A methionine on one of the target's helices sits at the centre of this site, with a proline-glycine loop just before it and a phenylalanine one turn further on. The target is a protein adenylyltransferase from Methanomicrobiaceae, and the binder is a nanobody. Every structure and outcome here is a computed prediction, and none comes from an assay.

Target sequence: MKQVDPTKAILTKEEVISILKKEMPYLKEHFNVSEIALFGSYARDEADIKSDIDILVTYSKTPGMISFMKLENYLTDLFGVKVDLVLKNALRPNIGKSVLNEAMYA

Starting nanobody: QVQLVQSGGGLVQAGGSLRLSCAASVRLDDFYFMGWYRQAPGKQRELVADILSLGPTHYADSGKGRFTISRDNAKNTVYLQMNRLKPEDTAVYYCHALLTGRRRQEAWGQGTQVTVSS

Modelled complex:
Amino acid sequence: MKQVDPTKAILTKEEVISILKKEMPYLKEHFNVSEIALFGSYARDEADIKSDIDILVTYSKTPGMISFMKLENYLTDLFGVKVDLVLKNALRPNIGKSVLNEAMYA
Amino acid sequence: QVQLVQSGGGLVQAGGSLRLSCAASVRLDDFYFMGWYRQAPGKQRELVADILSLGPTHYADSGKGRFTISRDNAKNTVYLQMNRLKPEDTAVYYCHALLTGRRRQEAWGQGTQVTVSS
């Protein structure tokens, strides 16, 4: 039996996406999420134990600051790994291209 | 280091108005959100209003309809216009910003006292 199952077993991109798909009804209803995607080191299969999970989100109803941070915290608790939540509509041009190219939608 | 420098505030009678200002040391494009929090004596800090980057505003119920958040990109400044002030609006008001990027970073202003006399 693996001693440090979740964290030493770094989540694969497929596992992250599977979890997001299962959560989508809740995210849509309680957080106004319309689209959610994985990007960054997890999407590239390059994550290590220090890596944050990079999540790209689009809202159906624009969030306030508190609700945005609550979603980030919810996802962090869900994965057991720090989530770095990024708003698709607030992407800066210098980063937006690479994020969109590697994004894996749930 | 991002600096948020506040101005405005002070003493005003109930029913009056004040405008708070928050000048940023970087372009406002570097923030996801900018906003205002307040903390009355003995209470927890609470959100008053925020403004998404180039997008919509959001207001706490306590100031909805009386407070307006706005921004001036040329001056790198965010404003809170507070109208029809009540004694319960008395608090220290803090400017806050959540920076864009891969790691969440926050900046806070120094705080400004708003006192509303009855």

Numbering runs sequentially along each chain, with no antibody scheme. The methionine is the target's M65, surrounded by the binder's F33, Y37, D50 and H96. The binder's CDR2 follows the target loop from T62 to G64, while CDR1 covers target F68 and reaches A90 and R92. CDR3 extends toward the target's acidic E72 and D84.

The first round pits D50T/R104N against the starting design, and predicted binding is weaker. In CDR2, D50 packs against target G64 and M65 and hydrogen-bonds to the M65 backbone. In CDR3, R104 lies on target M69 and pairs with E72. Threonine and asparagine both give up charge and reach, and the variant cannot be placed reliably. Either loss could be responsible.

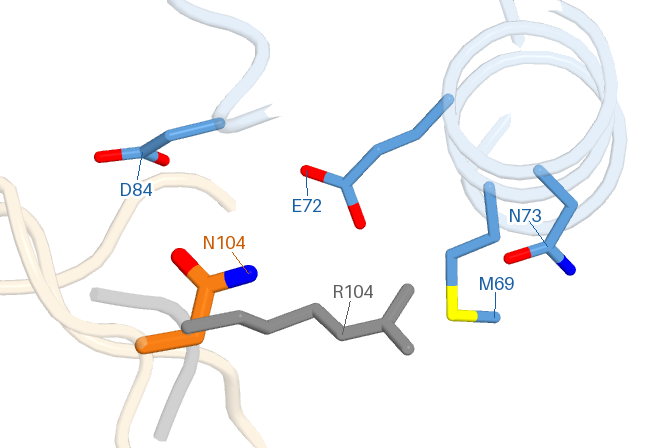
R104N laid onto the earlier pose near target M69, E72 and D84, with the old side chain gray, the new one orange and target residues blue. Throughout, dashed lines are the polar contacts of just the one model drawn; only those that persist from model to model count as bonds in the text.

Next comes Y32M/L54G/P56S, and predicted affinity improves. In CDR1, Y32 rests on target F68 and A90; methionine keeps both and adds V86 and L87, plausibly because a flexible chain fits this hydrophobic strand better than a flat ring. In CDR2, position 54 has no lasting contact either way, and S56 takes over the proline's packing on target T62. The binder's L52 also gains target P63, and its R102 a hydrogen bond to target S98. No mutation can be credited alone, but together they become the working design.

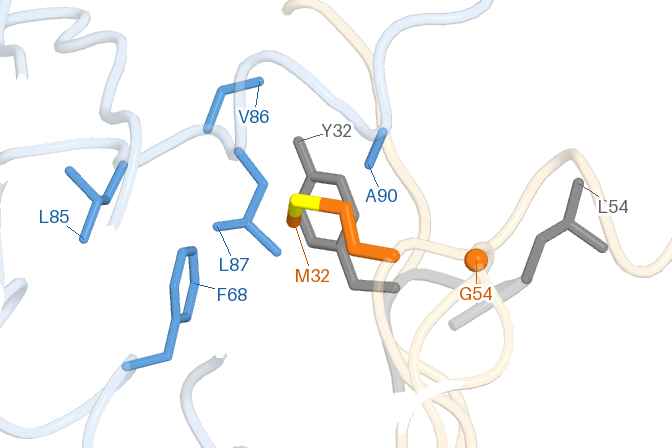
Y32M and L54G, shown with target F68, V86, L87 and A90.

The affinity predicted for S53V/Q105R exceeds that of the working design. Valine turns a glancing CDR2 contact into real packing on target A90. In CDR3, arginine replaces an unengaged glutamine and forms salt bridges with target E72 and D84, though it comes close to the positive K82. The binder's R104 gives up E72, and its R102 leaves both target S98 and the like-charged R44. The added packing and the rearranged charges may each help, and both mutations are kept.

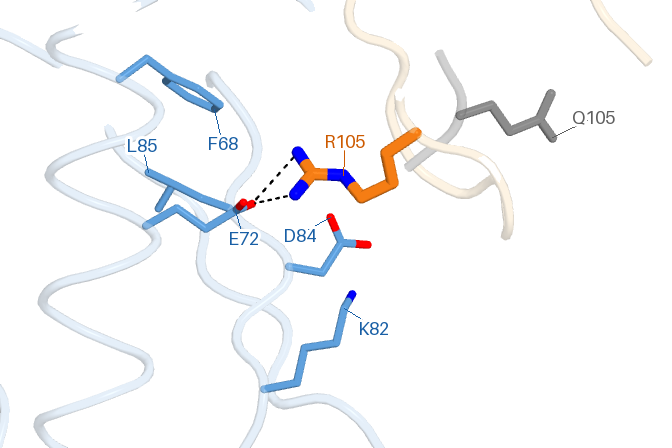
Q105R, shown with target E72, K82 and D84.

Consider D29W/F33K/D50F, which greatly worsens predicted binding. D29 in CDR1 only brushes target R92, but F33 spans target P63, G64, M65, F68 and L87. Lysine would put a charge into that hydrophobic patch, and phenylalanine at 50 cannot make the aspartate's hydrogen bond. No dependable binding geometry emerges, and I suspect these two central changes.

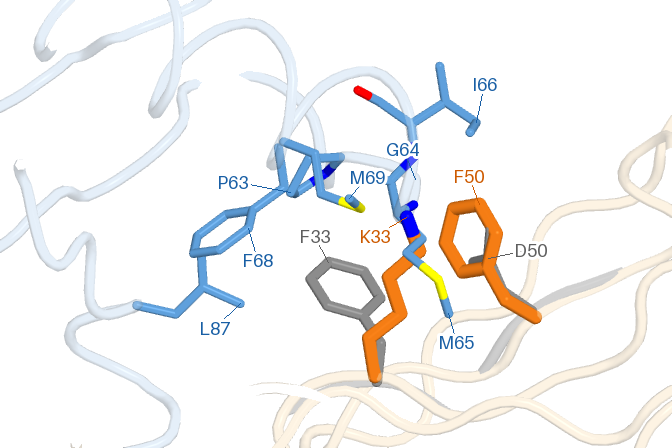
F33K and D50F laid onto the earlier pose, with target G64, M65, F68 and L87.

Against the working design, L52S is predicted to bind more strongly. The CDR2 leucine packs on target T62, whereas serine hardly reaches it, so the contacts do not explain the gain. A small polar residue may simply let the loop settle better. S52 is carried forward.

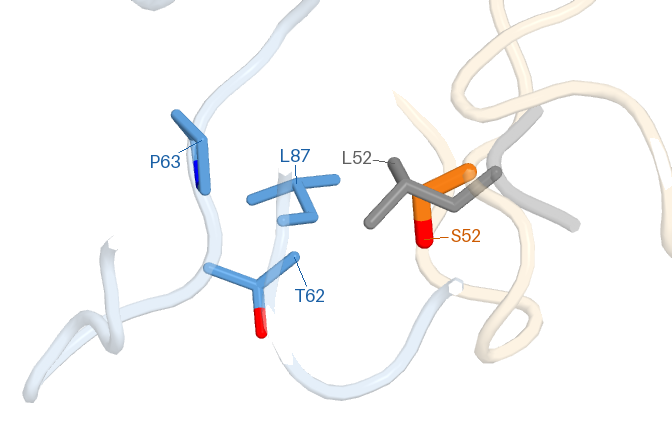
L52S, shown with target T62, P63 and L87.

With D29R/S52R/T100S, predicted affinity falls sharply. The original residues are all peripheral: D29 grazes target A90, S52 grazes T62, and T100 in CDR3 grazes V86 and A90. Yet the variant has no convincing placement. An arginine at 52 may crowd the target loop, and one at 29 may be repelled by target R92, but this round cannot separate the possibilities.

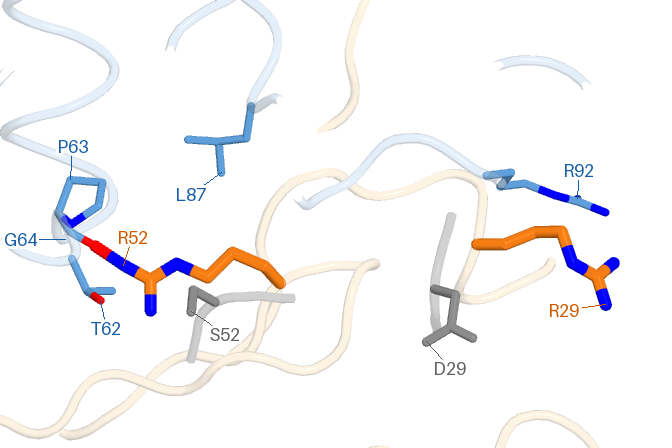
S52R and D29R, shown with target T62, P63, L87 and R92.

The modelled affinity of D50N/S56P/H58G trails the working design by a wide margin. All of these CDR2 positions line one stretch of the target, with D50 on G64 and M65, S56 on T62, and H58 on P63 and G64. Asparagine keeps the aspartate's shape but not its charge, while glycine removes the histidine ring entirely. The complex becomes uncertain. Proline at 56 was tolerated at the start, so the other two are likelier causes.

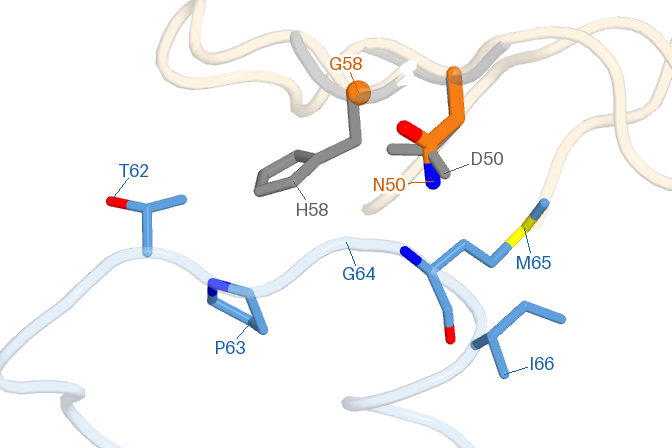
D50N and H58G laid onto the earlier pose, with target P63, G64 and M65.

Take F33V, which makes predicted binding far worse and leaves no trustworthy arrangement of the two chains. Valine is hydrophobic too, but is presumably too short to bridge from target P63 across M65 to F68 and L87. Because this is a single mutation, it shows directly how much depends on position 33.

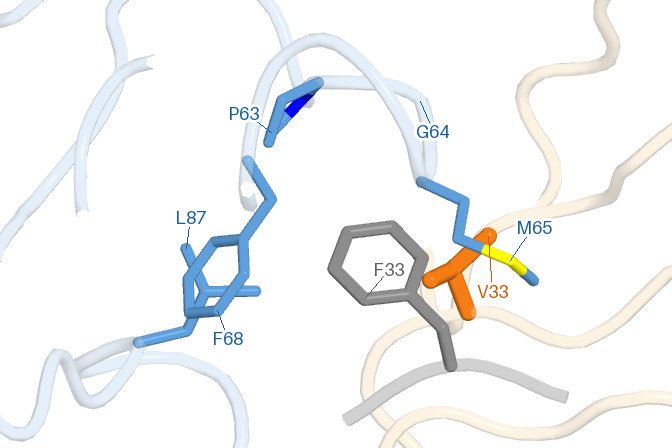
F33V, shown with target P63, M65, F68 and L87.

V53L, compared with the working design, is much weaker in the prediction. The CDR2 valine packs on target N89 and A90, and leucine retains only A90. That is a modest contact change for so large an effect. My inference is that the site suits a compact side chain branched close to the backbone.

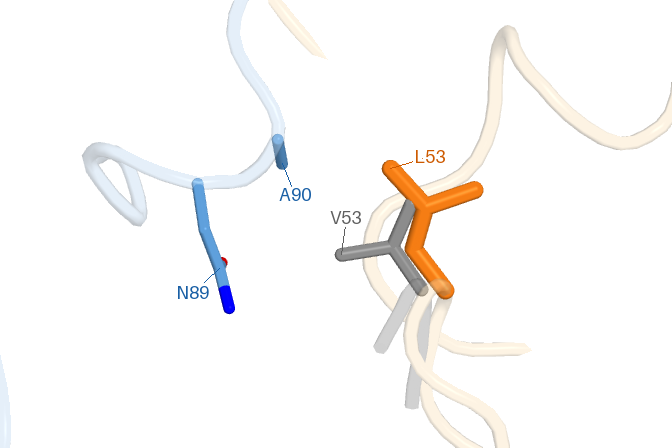
V53L, shown with target N89 and A90.

The next round brings F33I/D50Y/R102V, and computed affinity drops steeply, with no reliable complex. R102 in CDR3 has no persistent partner at this stage. The likelier trouble is at the centre, where isoleucine removes the ring lying on target M65 and F68, and a bulky tyrosine replaces the aspartate bonded to the M65 backbone.

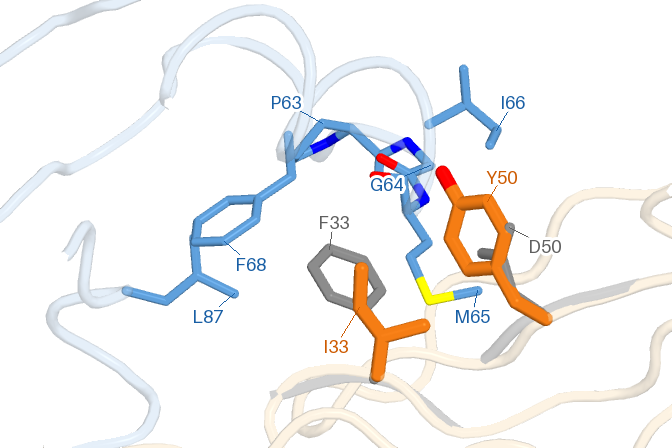
F33I and D50Y laid onto the earlier pose, with target G64, M65, F68 and L87.

The affinity expected from D30S/V53S/T100F falls below that of the working design. In CDR1, S30 loses the salt bridge to target R92, although the binder's D29 takes it up. S53 holds target A90 but not N89, and F100 now packs on V86 and A90. Meanwhile the binder's M32 loses target L87 and its F33 loses P63. The new packing at the edge may come at the expense of the core.

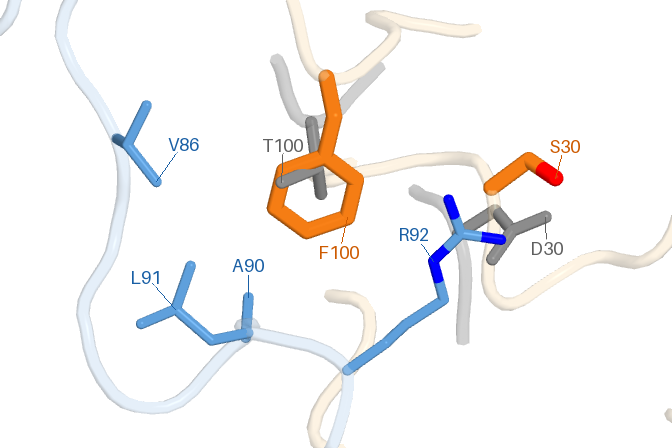
T100F and D30S, shown with target V86, A90 and R92.

Now consider M32I/V53S/R105Q, which weakens predicted binding severely. M32 covers target F68, V86 and L87, but the shorter, branched isoleucine only skims L87. S53 scarcely meets target A90, and Q105 gives up the salt bridges to E72 and D84. The nanobody shifts, and its H58 comes off target P63. Several supports go at once, so the blame cannot be divided.

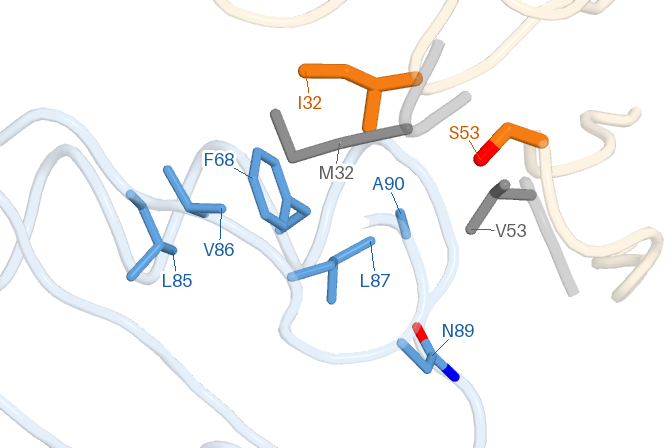
M32I and V53S, shown with target F68, V86, L87, N89 and A90.

D30S/F33Y/H58F versus the working design comes out stronger in predicted binding. Y33 preserves the ring's packing on target G64, M65, F68 and L87, and adds a hydrogen bond to the P63 backbone, where a carbonyl is a natural partner for its hydroxyl. F58 lies on target G64 but, unlike histidine, not on P63. S30 surrenders the salt bridge to target R92, which is evidently dispensable here. The new hydrogen bond is an attractive explanation, though it is not tested alone. All three mutations join the working design.

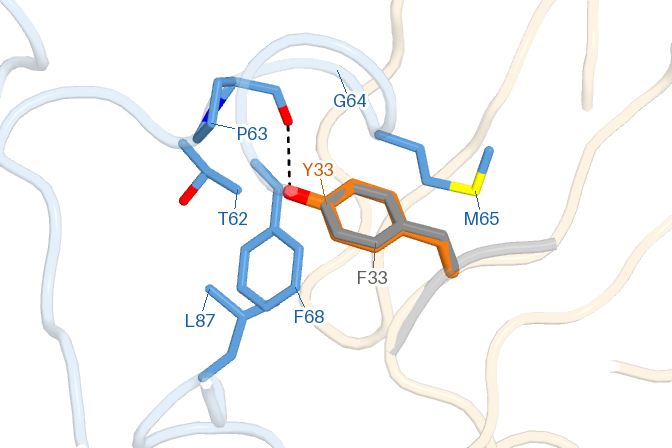
F33Y, shown with target P63, G64, M65, F68 and L87.

After S52Y/S56T/F58Y in CDR2, predicted affinity is much worse. Y52 packs on target T62, L87, N89 and A90 and hydrogen-bonds to N89, while T56 and Y58 keep their predecessors' contacts with T62 and G64. However, the binder's V53 loses N89. The large tyrosine at 52 may displace its neighbour, which would fit the earlier preference for serine over leucine. Extra contacts need not mean a better fit.

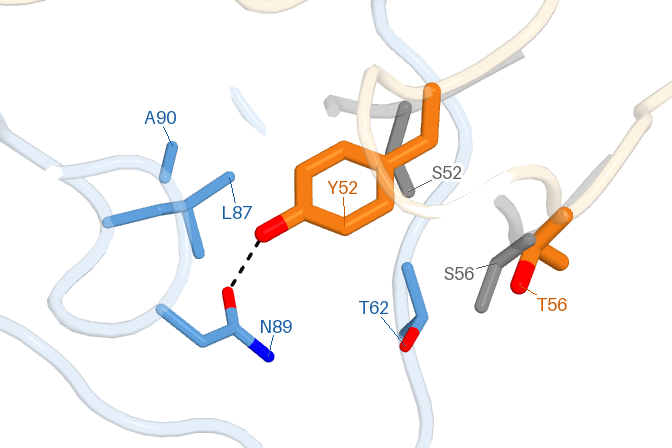
S52Y and S56T, shown with target T62, L87, N89 and A90.

The computed affinity of Y33I/L98I lags far behind the working design, and no clear binding mode survives. Isoleucine at 33 offers neither the ring nor the hydrogen bond to target P63. At 98 in CDR3, it changes the branching of a leucine that packs on target M65 and F68. Given the result with valine at 33, losing the ring could be enough.

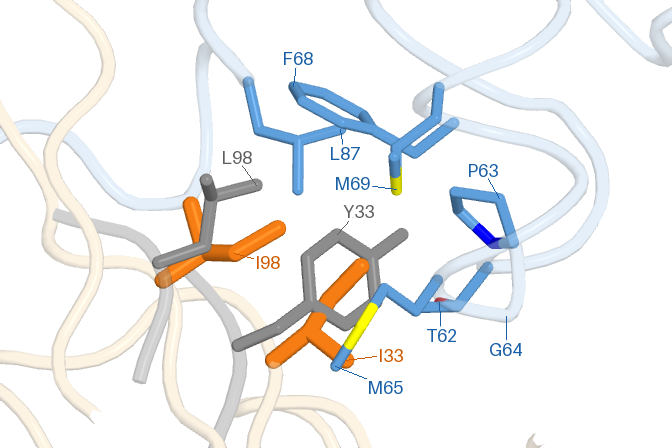
Y33I and L98I, shown with target P63, M65, F68 and L87.

Then there is Y33R, which greatly reduces predicted binding and cannot be positioned with confidence. Arginine has length and can donate hydrogen bonds, but it would bring a charge among target M65, F68 and L87 with no acid there to pair with. Reach alone does not appear to replace an aromatic face.

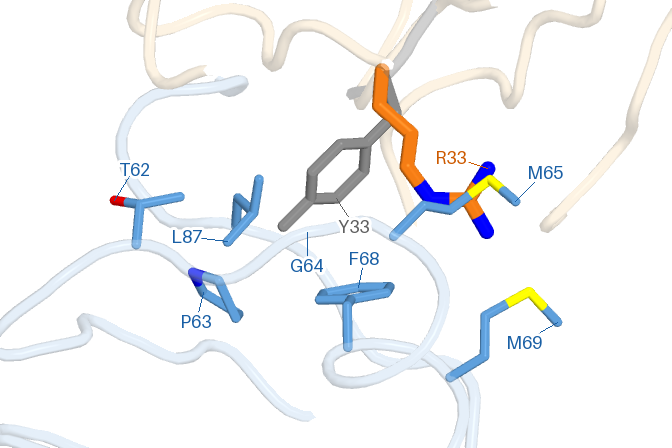
Y33R laid onto the earlier pose, with target P63, M65, F68 and L87.

Set beside the working design, Y33F/V53S/F58H is predicted to be weaker. F33 still covers the hydrophobic patch but lacks the hydrogen bond to target P63. S53 makes only faint contact with target N89 and A90, H58 stays on G64, and the binder's L98 slips off M65. These reversions support the earlier gains as a group without ranking them.

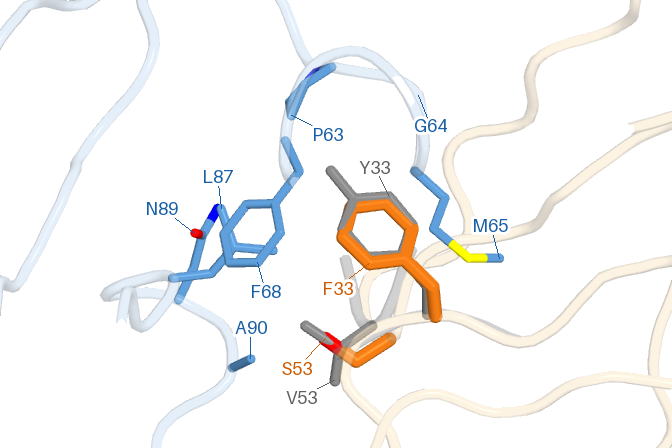
Y33F and V53S, shown with target P63, F68, N89 and A90.

With V53L/L98I/R105F, modelled affinity declines heavily. L53 again keeps only target A90, and I98 moves from M65 and F68 to M69. F105 finds no stable partner where arginine paired with target E72. The nanobody changes position, and its M32 loses target V86. V53L was very costly alone, so the cost of the other two remains uncertain.

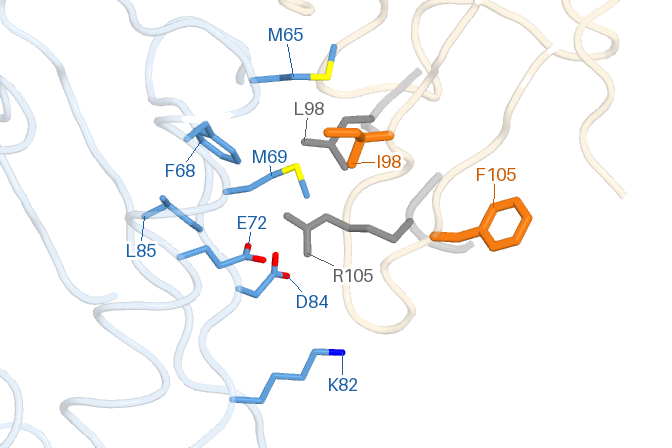
L98I and R105F, shown with target M65, F68, M69 and E72.

The best design overall is the one formed by D30S/F33Y/H58F, which also carries Y32M, L52S, S53V, L54G, P56S and Q105R. Its interface is modelled with confidence, and it is predicted to bind far better than the start.

Final nanobody: QVQLVQSGGGLVQAGGSLRLSCAASVRLDSFMYMGWYRQAPGKQRELVADISVGGSTFYADSGKGRFTISRDNAKNTVYLQMNRLKPEDTAVYYCHALLTGRRRREAWGQGTQVTVSS

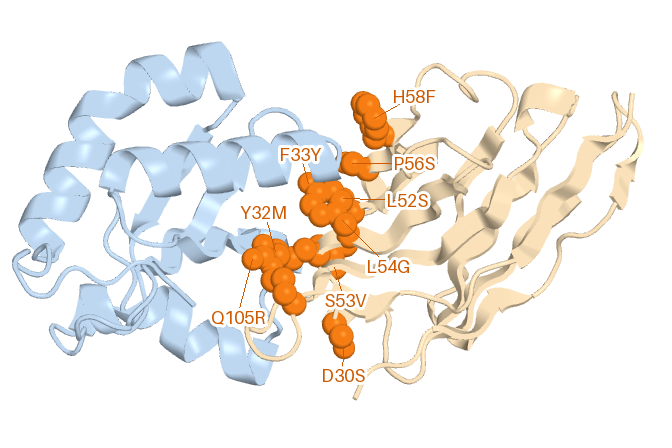
The final complex, with the target pale blue, the binder pale orange and side chains that differ from the start as orange spheres.

For this target, the predictions favor a binder built around the M65 and F68 patch. Binder position 33 needs an aromatic ring, preferably tyrosine bonded to the target's P63 backbone. Aspartate at 50 is worth preserving for its bond to the M65 backbone, although it is never changed alone. The binder's Y37, H96 and L98 complete the enclosure of M65, and its L47 covers target I66. Around this core, the favored residues are a flexible methionine at 32 over target F68, V86 and L87, a compact valine at 53 against N89 and A90, a small serine at 52, and a ring at 58 over G64.

Charge is best placed at the rim, where the binder's R105 pairs with target E72 and its R102 with target D54. Some like-charge proximity remains, between binder R105 and target K82 and between binder R27 and target R92. The predictions argue against charged or aliphatic residues at 33, bulk at 52, leucine at 53, and new peripheral contacts that pull the core off the target.